# Side-chain changes in a minibinder against a bacterial CMP deaminase

The starting design is an 86-residue minibinder that lies against a bacterial CMP deaminase, mainly through two helices and the loop between them. All structures and effects on binding described here are model predictions, and experiments could show something different.

Target sequence: MAAVIRFSQLNFERQTGGPFAAGVFERDSGRLVVIGVNRVLPMNCSSAHAEVMALSVAQQLLGAWDLGGPGLPAHQLVVNWRPCIMCYGAVIWSGVRSLVIAGSGPELEEITGFDEGPVPAGWAGELRHRGIEVIDGVLREEARAVFEAFRASGNIVYNARQG

Starting binder: LKPENRSESIAFLKALKGGIEFVNRKVAEGKLSYFALYRLHDITDLETSYVIKTFKNSEDEKIQELYNAVMSLKEEFLRLFYYEIQ

Computed backbone of the complex, before any changes:
């Protein structure tokens, strides 16, 4: 988690994306597969979220669309906050066995102003029902501090339909 | 946000070292799409820029050892990357 939080802050300080990062790890060994960061603005790509970047590249590195496929170790996705509605779907279909987040409350939207879209009630239960462990509250205050720093920086919040 | 203690810094650098070692093996296999290659170039650049900013001037012997290993792995990554995209 600490590395993910560091990259979430660095990403907007370099003006290369939003305050979001994700990492794909082997769950049991803790070995890093790849880090992903938000690239929506630099890539002109609304789906270039940290989670989608990390999962897509990890799947390429492993040569497998299913990170829980035959002969593969269990994988976890580590993200600085609860995934938005789009990335929630990406997690479901990725084959990860674990999602680790710093927080899941309204703080992301309240502090930053980003629109995370709708999230179903019981979203964590839906992941657990599919065999995806959800670990919440890992370094929550550190992740929250990155959102405060982002707000104080005056960086652009890229919500759609701004015209 | 910055790395605050020695133990956390060592764990981070070890994770990054292992990550770039794995990436270099996979790039060398020659089976990655240009999408993956360019994403790995982008993230490896971000990772090592942070490592330089944070650890280049550390006086800790273990941190410097890991720093040098990460920077050497970045050089190898660039060699593999440019071979693959030409």
């Amino acid at each position: 988690m600490a590395a993910v939080i560091r990259f979430s802050q660095l990403n907007f300080e370099r003006q290369t994306g939003g305050p979001f990062a994700a990492g794909v790890f082997e769950r049991d060994s803790g070995r890093l597969v790849v880090i992903g960061v938000n690239r929506v603005l630099p890539m002109n790509c609304s789906s270039a979220h940290a989670e989608v970047m990390a999962l897509s590249v990890a799947q390429q590195l492993l040569g497998a669309w299913d990170l829980g496929g035959p002969g593969l170790p269990a994988h976890q996705l580590v993200v600085n906050w609860r995934p938005c509605i789009m990335c929630y779907g990406a997690v479901i279909w990725s084959g990860v066995r674990s999602l680790v987040i710093a927080g899941s409350g309204p703080e992301l939207e309240e502090i930053t102003g980003f629109d995370e879209g709708p999230v179903p009630a019981g979203w964590a239960g839906e992941l657990r029902h599919r065999g995806i462990e959800v670990i919440d509250g890992v370094l929550r205050e550190e992740a929250r501090a990155v959102f405060e720093a982002f707000r104080a920086s005056g960086n652009i919040v890229y919500n759609a339909r701004q015209g | 946000l910055k790395p605050e203690n020695r133990s956390e810094s060592i764990a981070f650098l070890k994770a990054l070292k292992g990550g770039i070692e794995f990436v270099n093996r996979k790039v060398a296999e020659g089976k990655l799409s240009y999408f993956a290659l360019y994403r790995l170039h982008d993230i490896t650049d971000l990772e090592t820029s942070y490592v330089i900013k944070t650890f280049k001037n550390s006086e800790d012997e273990k941190i410097q050892e890991l720093y040098n290993a990460v920077m050497s792995l970045k050089e190898e990554f660039l060699r593999l990357f440019y071979y693959e995209i030409q």

The binder's second helix runs across the target, with L40, I43 and L46 meeting a largely nonpolar surface that includes target F7, L10, I35, V37, V57 and L61. Alongside, binder D42 and D45 form salt bridges with target R39 and R14. The first helix and connecting loop gather around target Q60 and L61, while the binder's N-terminus reaches target I5, R6 and Q9.

Each candidate is compared with the parent sequence, the best design so far. Changes always refer to the binder.

## F35R/L46A

Both positions are in the second helix, where F35 rests against target S56 and L46 sits among target F7, L10, R14 and V37. The calculation strongly disfavors the pair. R35 finds no steady partner, and A46 only grazes target F7, L10 and R39. Alanine probably leaves a hollow where leucine fitted, though the loss cannot be divided between the changes.

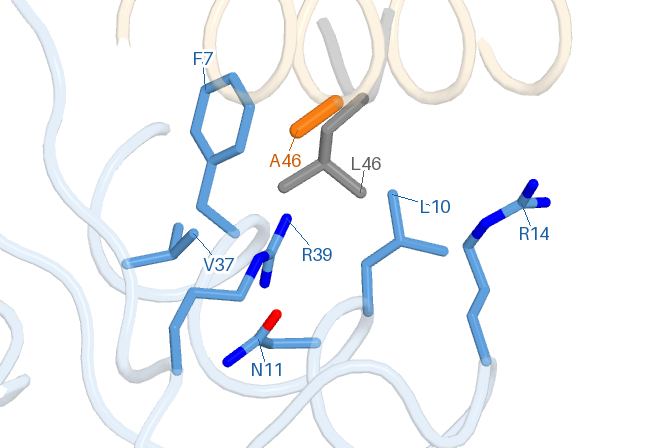
L46A near target F7, L10, R14 and V37, with the old side chain gray, the new one orange and target residues blue. In every panel, a dashed line is a polar contact in that particular model; some don't hold up in repeat predictions, and the text doesn't count them.

## L1H

The terminal L1 lies against target I5 and R6, and its backbone hydrogen-bonds to target Q9. Histidine here is predicted to impair binding. It makes only glancing contact with R6 and Q9, and the hydrogen bond is gone. A flexible nonpolar side chain seems to hold this end down better than a polar ring.

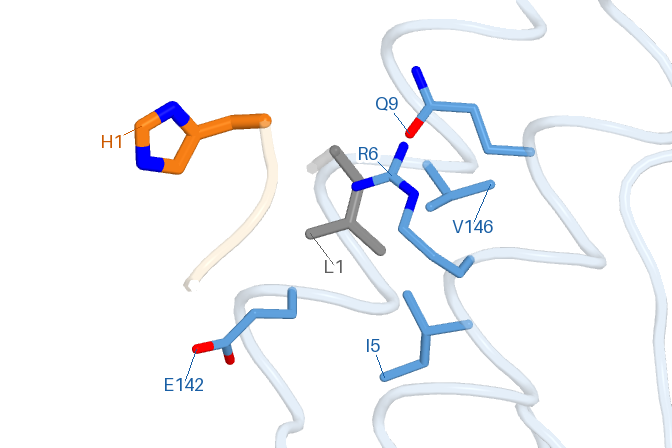
L1H with target I5, R6, Q9, E142 and V146.

## L32H/E47K

L32, in the connecting loop, covers target Q60 and L61, while E47, in the second helix, touches target F7. This candidate is expected to hurt binding badly, and it yields no reliable bound structure. Added polarity beside L61 or a charge reversal near an arginine-rich part of the target could be responsible.

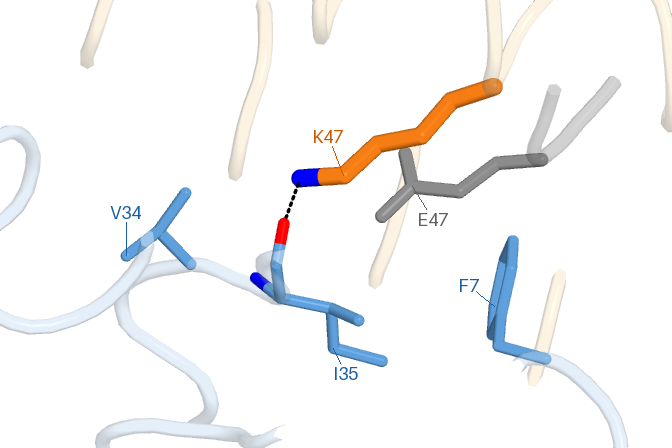
E47K with target F7, V34 and I35.

## Y50E

Y50, in the second helix, hydrogen-bonds to target R6 and leans on both R6 and L10. Glutamate is disfavored by the calculation. E50 forms a salt bridge with R6 and still touches L10, but binder L1 loses its backbone bond to target Q9. An exposed charge pair apparently does not replace the broad surface of the ring.

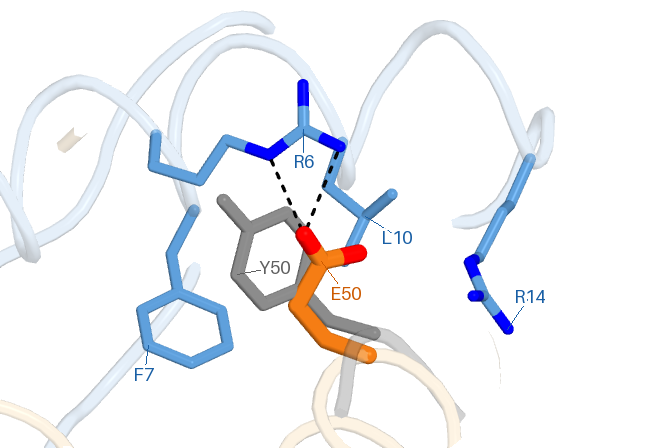
Y50E with target R6, F7, L10 and R14.

## L1A/S33L

This candidate shortens L1, the contact with target I5, R6 and Q9, and replaces loop residue S33, which hydrogen-bonds to target Q60 through both backbone and side chain. Predicted binding weakens. A1 has no lasting contact. L33 keeps the backbone bond and rests on Q60, but has no hydroxyl for the other bond. Either loss could matter.

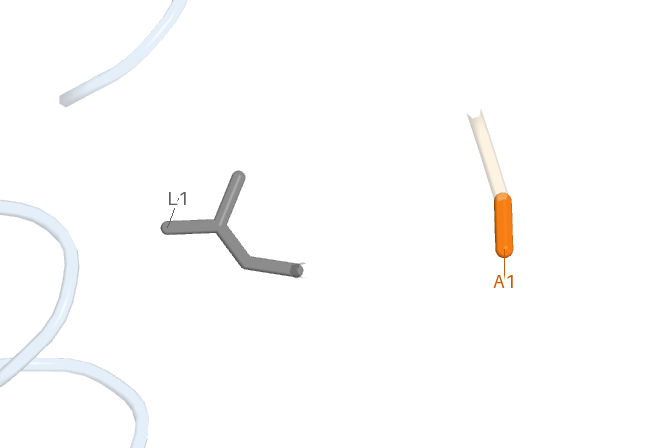
L1A, with the old binder laid onto the new pose and no target residue close enough to draw.

## L40M

L40 extends from the second helix onto target V57 and L61. Although methionine is similarly nonpolar, the change is predicted to impair binding severely. M40 keeps V57 but trades L61 for target V34, and binder L32 slips off target Q60. This suggests a site that selects for shape, where a longer, unbranched chain fits poorly.

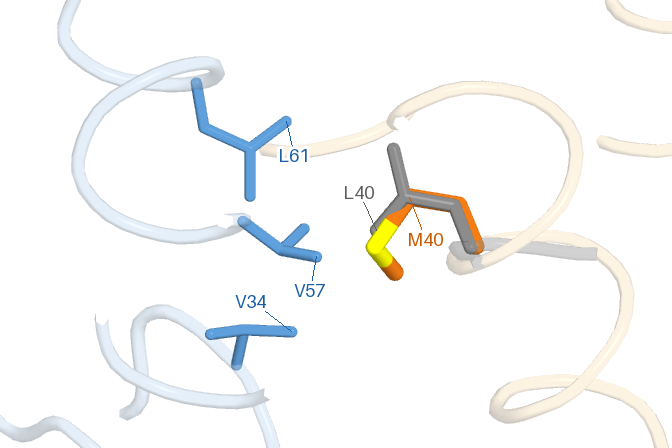
L40M with target V34, V57 and L61.

## L1A/F35T

Alanine again replaces L1 at target I5, R6 and Q9, now with threonine replacing F35 at target S56. The combination is expected to hurt. Neither new residue holds a contact, and binder R39 shifts from target M43 toward M53. Both smaller side chains probably give up useful surface, in unknown proportions.

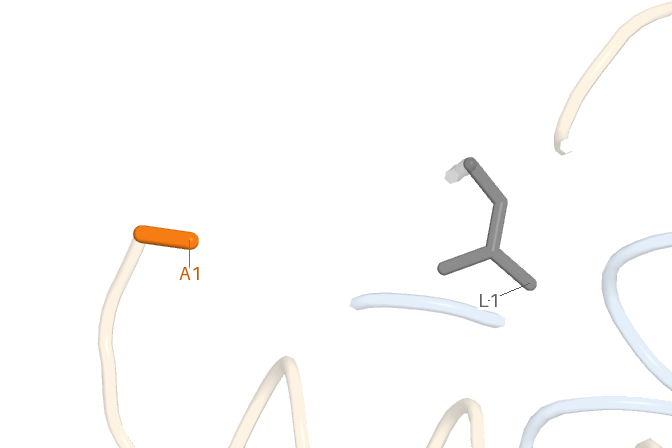
L1A, with the old binder overlaid on the new pose and no target residue near enough to show.

## P3D/L40K

P3, in the N-terminal loop, has no steady target contact, whereas L40 sits on target V57 and L61. The pair is heavily disfavored, and no dependable pose emerges. Burying a lysine charge against nonpolar side chains is a plausible cause, although P3D may contribute.

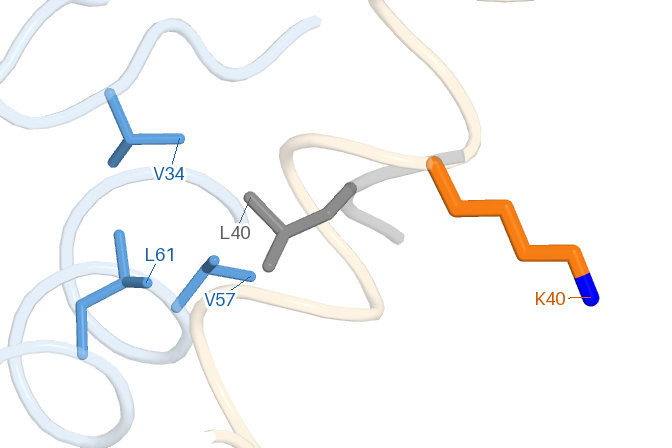
L40K, with the variant laid onto the earlier design's pose, beside target V34, V57 and L61.

## L40V/E47P

Both changes fall in the second helix, at L40 against target V57 and L61 and at E47 against target F7. Predicted binding drops sharply, with no trustworthy placement of the binder. Valine may fall short of leucine's reach, and proline, which lacks a backbone NH, may disrupt the helix.

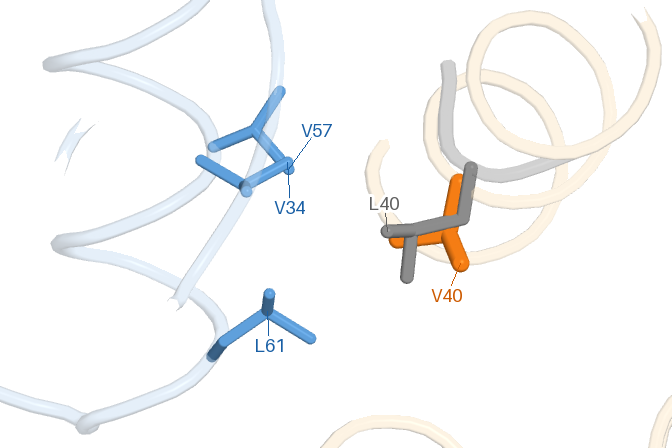
L40V with target V34, V57 and L61.

## L32D/L40V

L32 and L40 share target L61, and also touch target Q60 and V57, respectively. Changing them together is expected to hurt greatly, and the bound arrangement is too uncertain to read. A carboxylate and a shorter side chain would plausibly strip L61 of nonpolar cover from two directions.

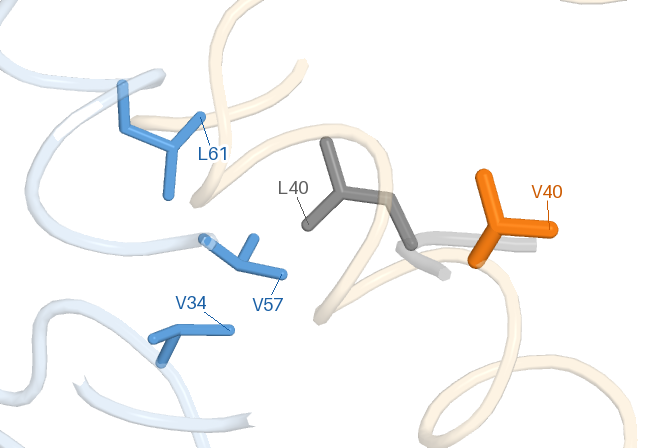
L40V near target V34, V57 and L61, with the variant overlaid on the earlier design's pose.

## R39I

Binder R39, in the second helix, lies along target M43 and V57, with its positive charge close to that of the target's own R39. Isoleucine is predicted to impair binding. It removes the like-charge pairing, keeps M43 and V57 and adds target M53, while binder Y50 loses its hydrogen bond to target R6. The local contacts look improved and do not explain the result.

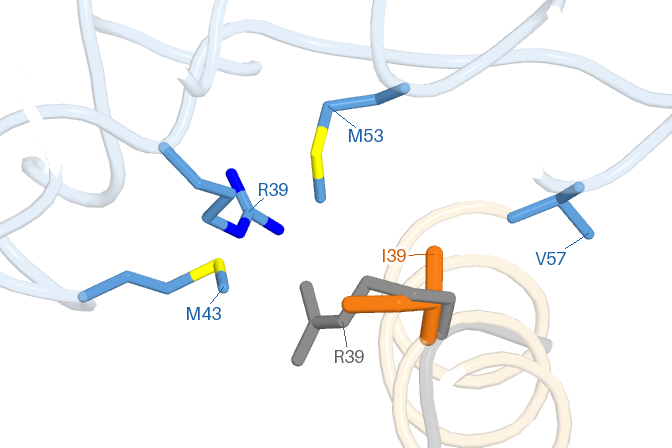
R39I with target R39, M43, M53 and V57.

## F22V

F22 reaches from the first helix to target L61. The calculation disfavors valine here. V22 loses L61 and merely brushes target R31, and distant hydrogen bonds to target Q9 and R6 disappear. The large ring probably spans a gap that valine cannot, helping to seat the whole binder.

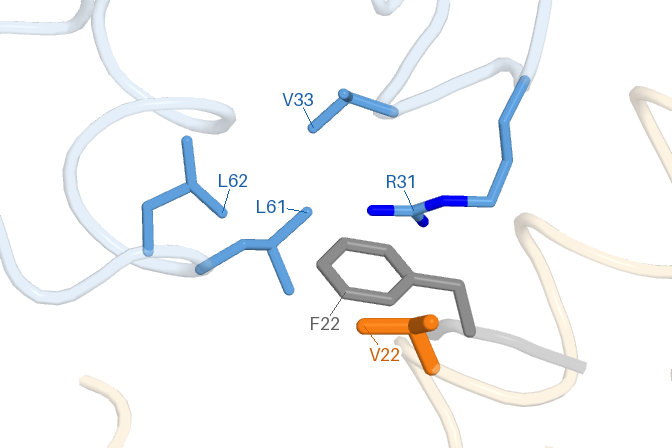
F22V with target R31, V33, L61 and L62.

## F22D/L46Q

This candidate alters F22, beside target L61, and L46, among target F7, L10, R14 and V37. It is predicted to bind far less well, and no credible complex results. Polar groups at two separate nonpolar contacts would likely be costly to strip of water, but neither change is tested alone.

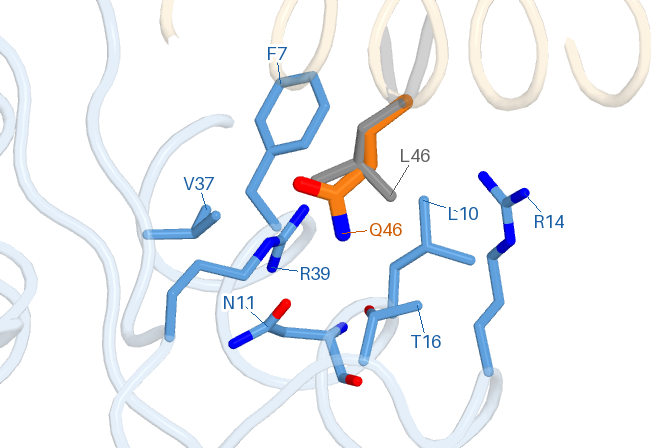
L46Q with target F7, L10, R14 and V37.

## E4L

E4, in the N-terminal loop, has no steady contact with the target. Leucine is predicted to improve binding, and this candidate becomes the parent sequence. L4 settles against target R6, binder K2 gains a backbone hydrogen bond to R6, and binder L1 reaches target V146. The bonds from L1 to target Q9 and from Y50 to R6 are lost. Leucine probably uses the arginine's hydrocarbon stem to seat the terminus more snugly.

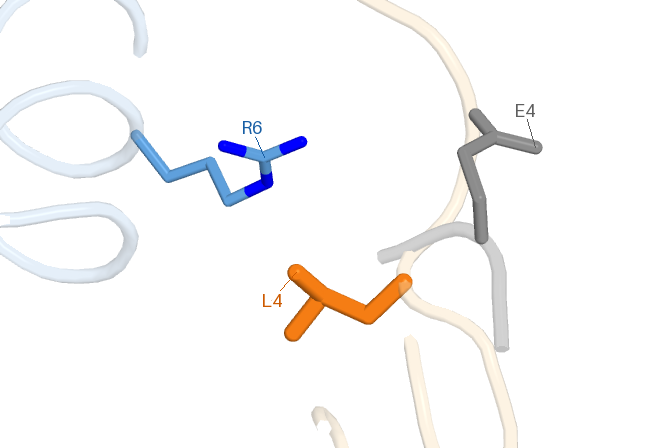
E4L beside target R6.

## I43W

In the parent sequence, now carrying E4L, I43 of the second helix meets target strand residues I35 and V37. Tryptophan is expected to hurt. W43 touches target F7, V34 and I35 but leaves V37, while binder D45 and L46 both lose target R14, breaking a salt bridge. The bulky ring may wedge this stretch of helix away from the target.

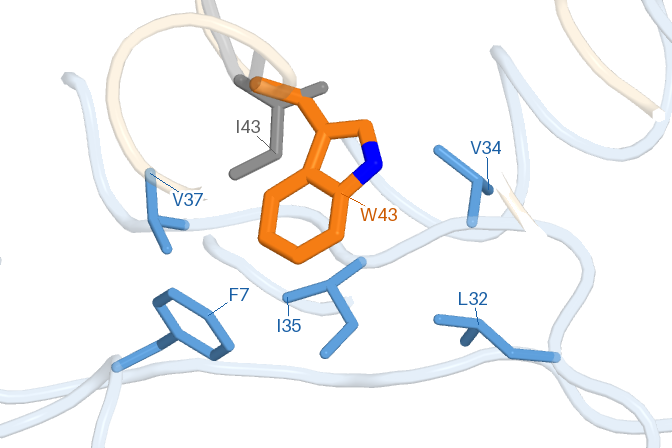
I43W with target F7, V34, I35 and V37.

## K2R/A15M

K2 hydrogen-bonds to target R6 through its backbone, and A15, in the first helix, only just reaches target L32. The calculation favors the pair, and both changes join E4L in the parent sequence. R2 keeps the backbone bond and forms a salt bridge with target E142, despite lying near the positive R6. M15 extends onto target A3, F25 and L32, though binder V23 loses target L61. The gain could come from the charge pair, the filled nonpolar space or both.

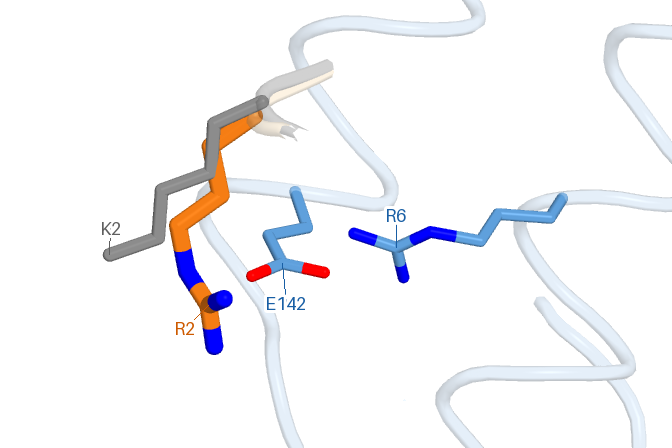
K2R with target R6 and E142.

## R2F/F35D

The changes replace R2, with its salt bridge to target E142 and backbone bond to R6, and F35, which rests on target S56. They are predicted to impair binding greatly, so the parent sequence stands. F2 keeps the backbone bond and touches target I5, R6 and E142, but the salt bridge is gone and binder L1 loses target I5, E142 and V146. D35 hardly reaches target Q60. Phenylalanine may displace L1, and the loss of the F35 ring may add to the cost.

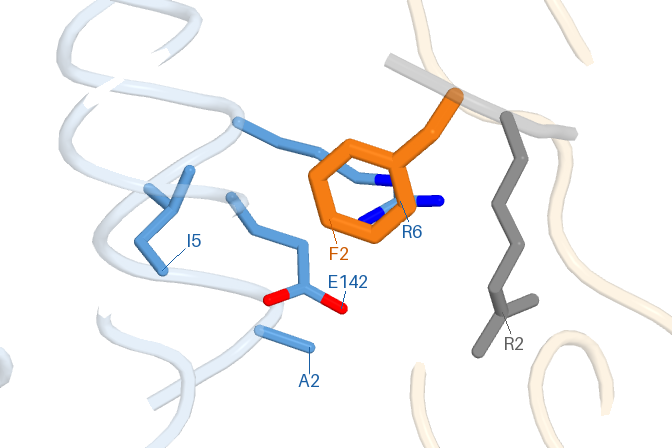
R2F with target A2, I5, R6 and E142.

## The final design

The best design carries K2R, E4L and A15M. It is predicted to bind far better than the start, and its interface is modelled with confidence.

Final binder: LRPLNRSESIAFLKMLKGGIEFVNRKVAEGKLSYFALYRLHDITDLETSYVIKTFKNSEDEKIQELYNAVMSLKEEFLRLFYYEIQ

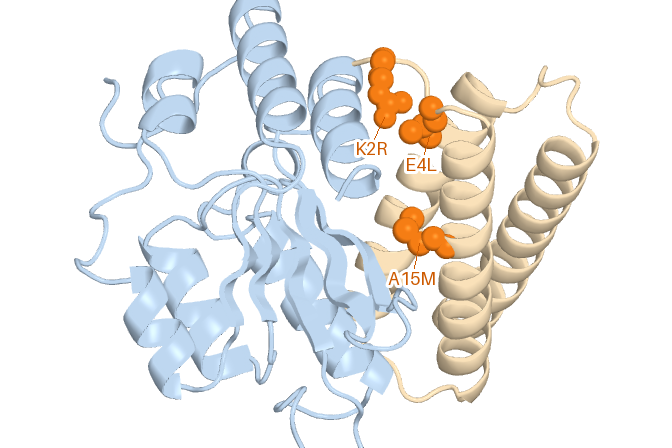
The final complex, with the target pale blue, the binder pale orange and side chains that differ from the start as orange spheres.

## What this target wants

The predictions favor a closely fitted nonpolar core. Binder L40 against target V57 and L61 is the clearest case, since even methionine is strongly disfavored. Position 43 prefers isoleucine to tryptophan over target I35 and V37, and position 22 prefers phenylalanine to valine beside target L61. L32, F35 and L46 also appear worth keeping, although they are only changed in pairs.

At the edge, the predictions favor leucines at binder positions 1 and 4 and tyrosine at 50, all around target R6. They also favor the combination of R2, paired with target E142, and M15, against target A3, F25 and L32. Binder S33, D42 and D45 supply polar links to target Q60, R39 and R14 that persist in the final design.

The calculations argue against shrinking or charging the core residues, crowding position 43, or placing proline within the second helix. Charge pairing alone is a poor guide, since Y50E adds a salt bridge and R39I removes a like-charge contact, yet both are disfavored. The predicted gains come from keeping the core intact and extending contact from peripheral side chains that previously did little.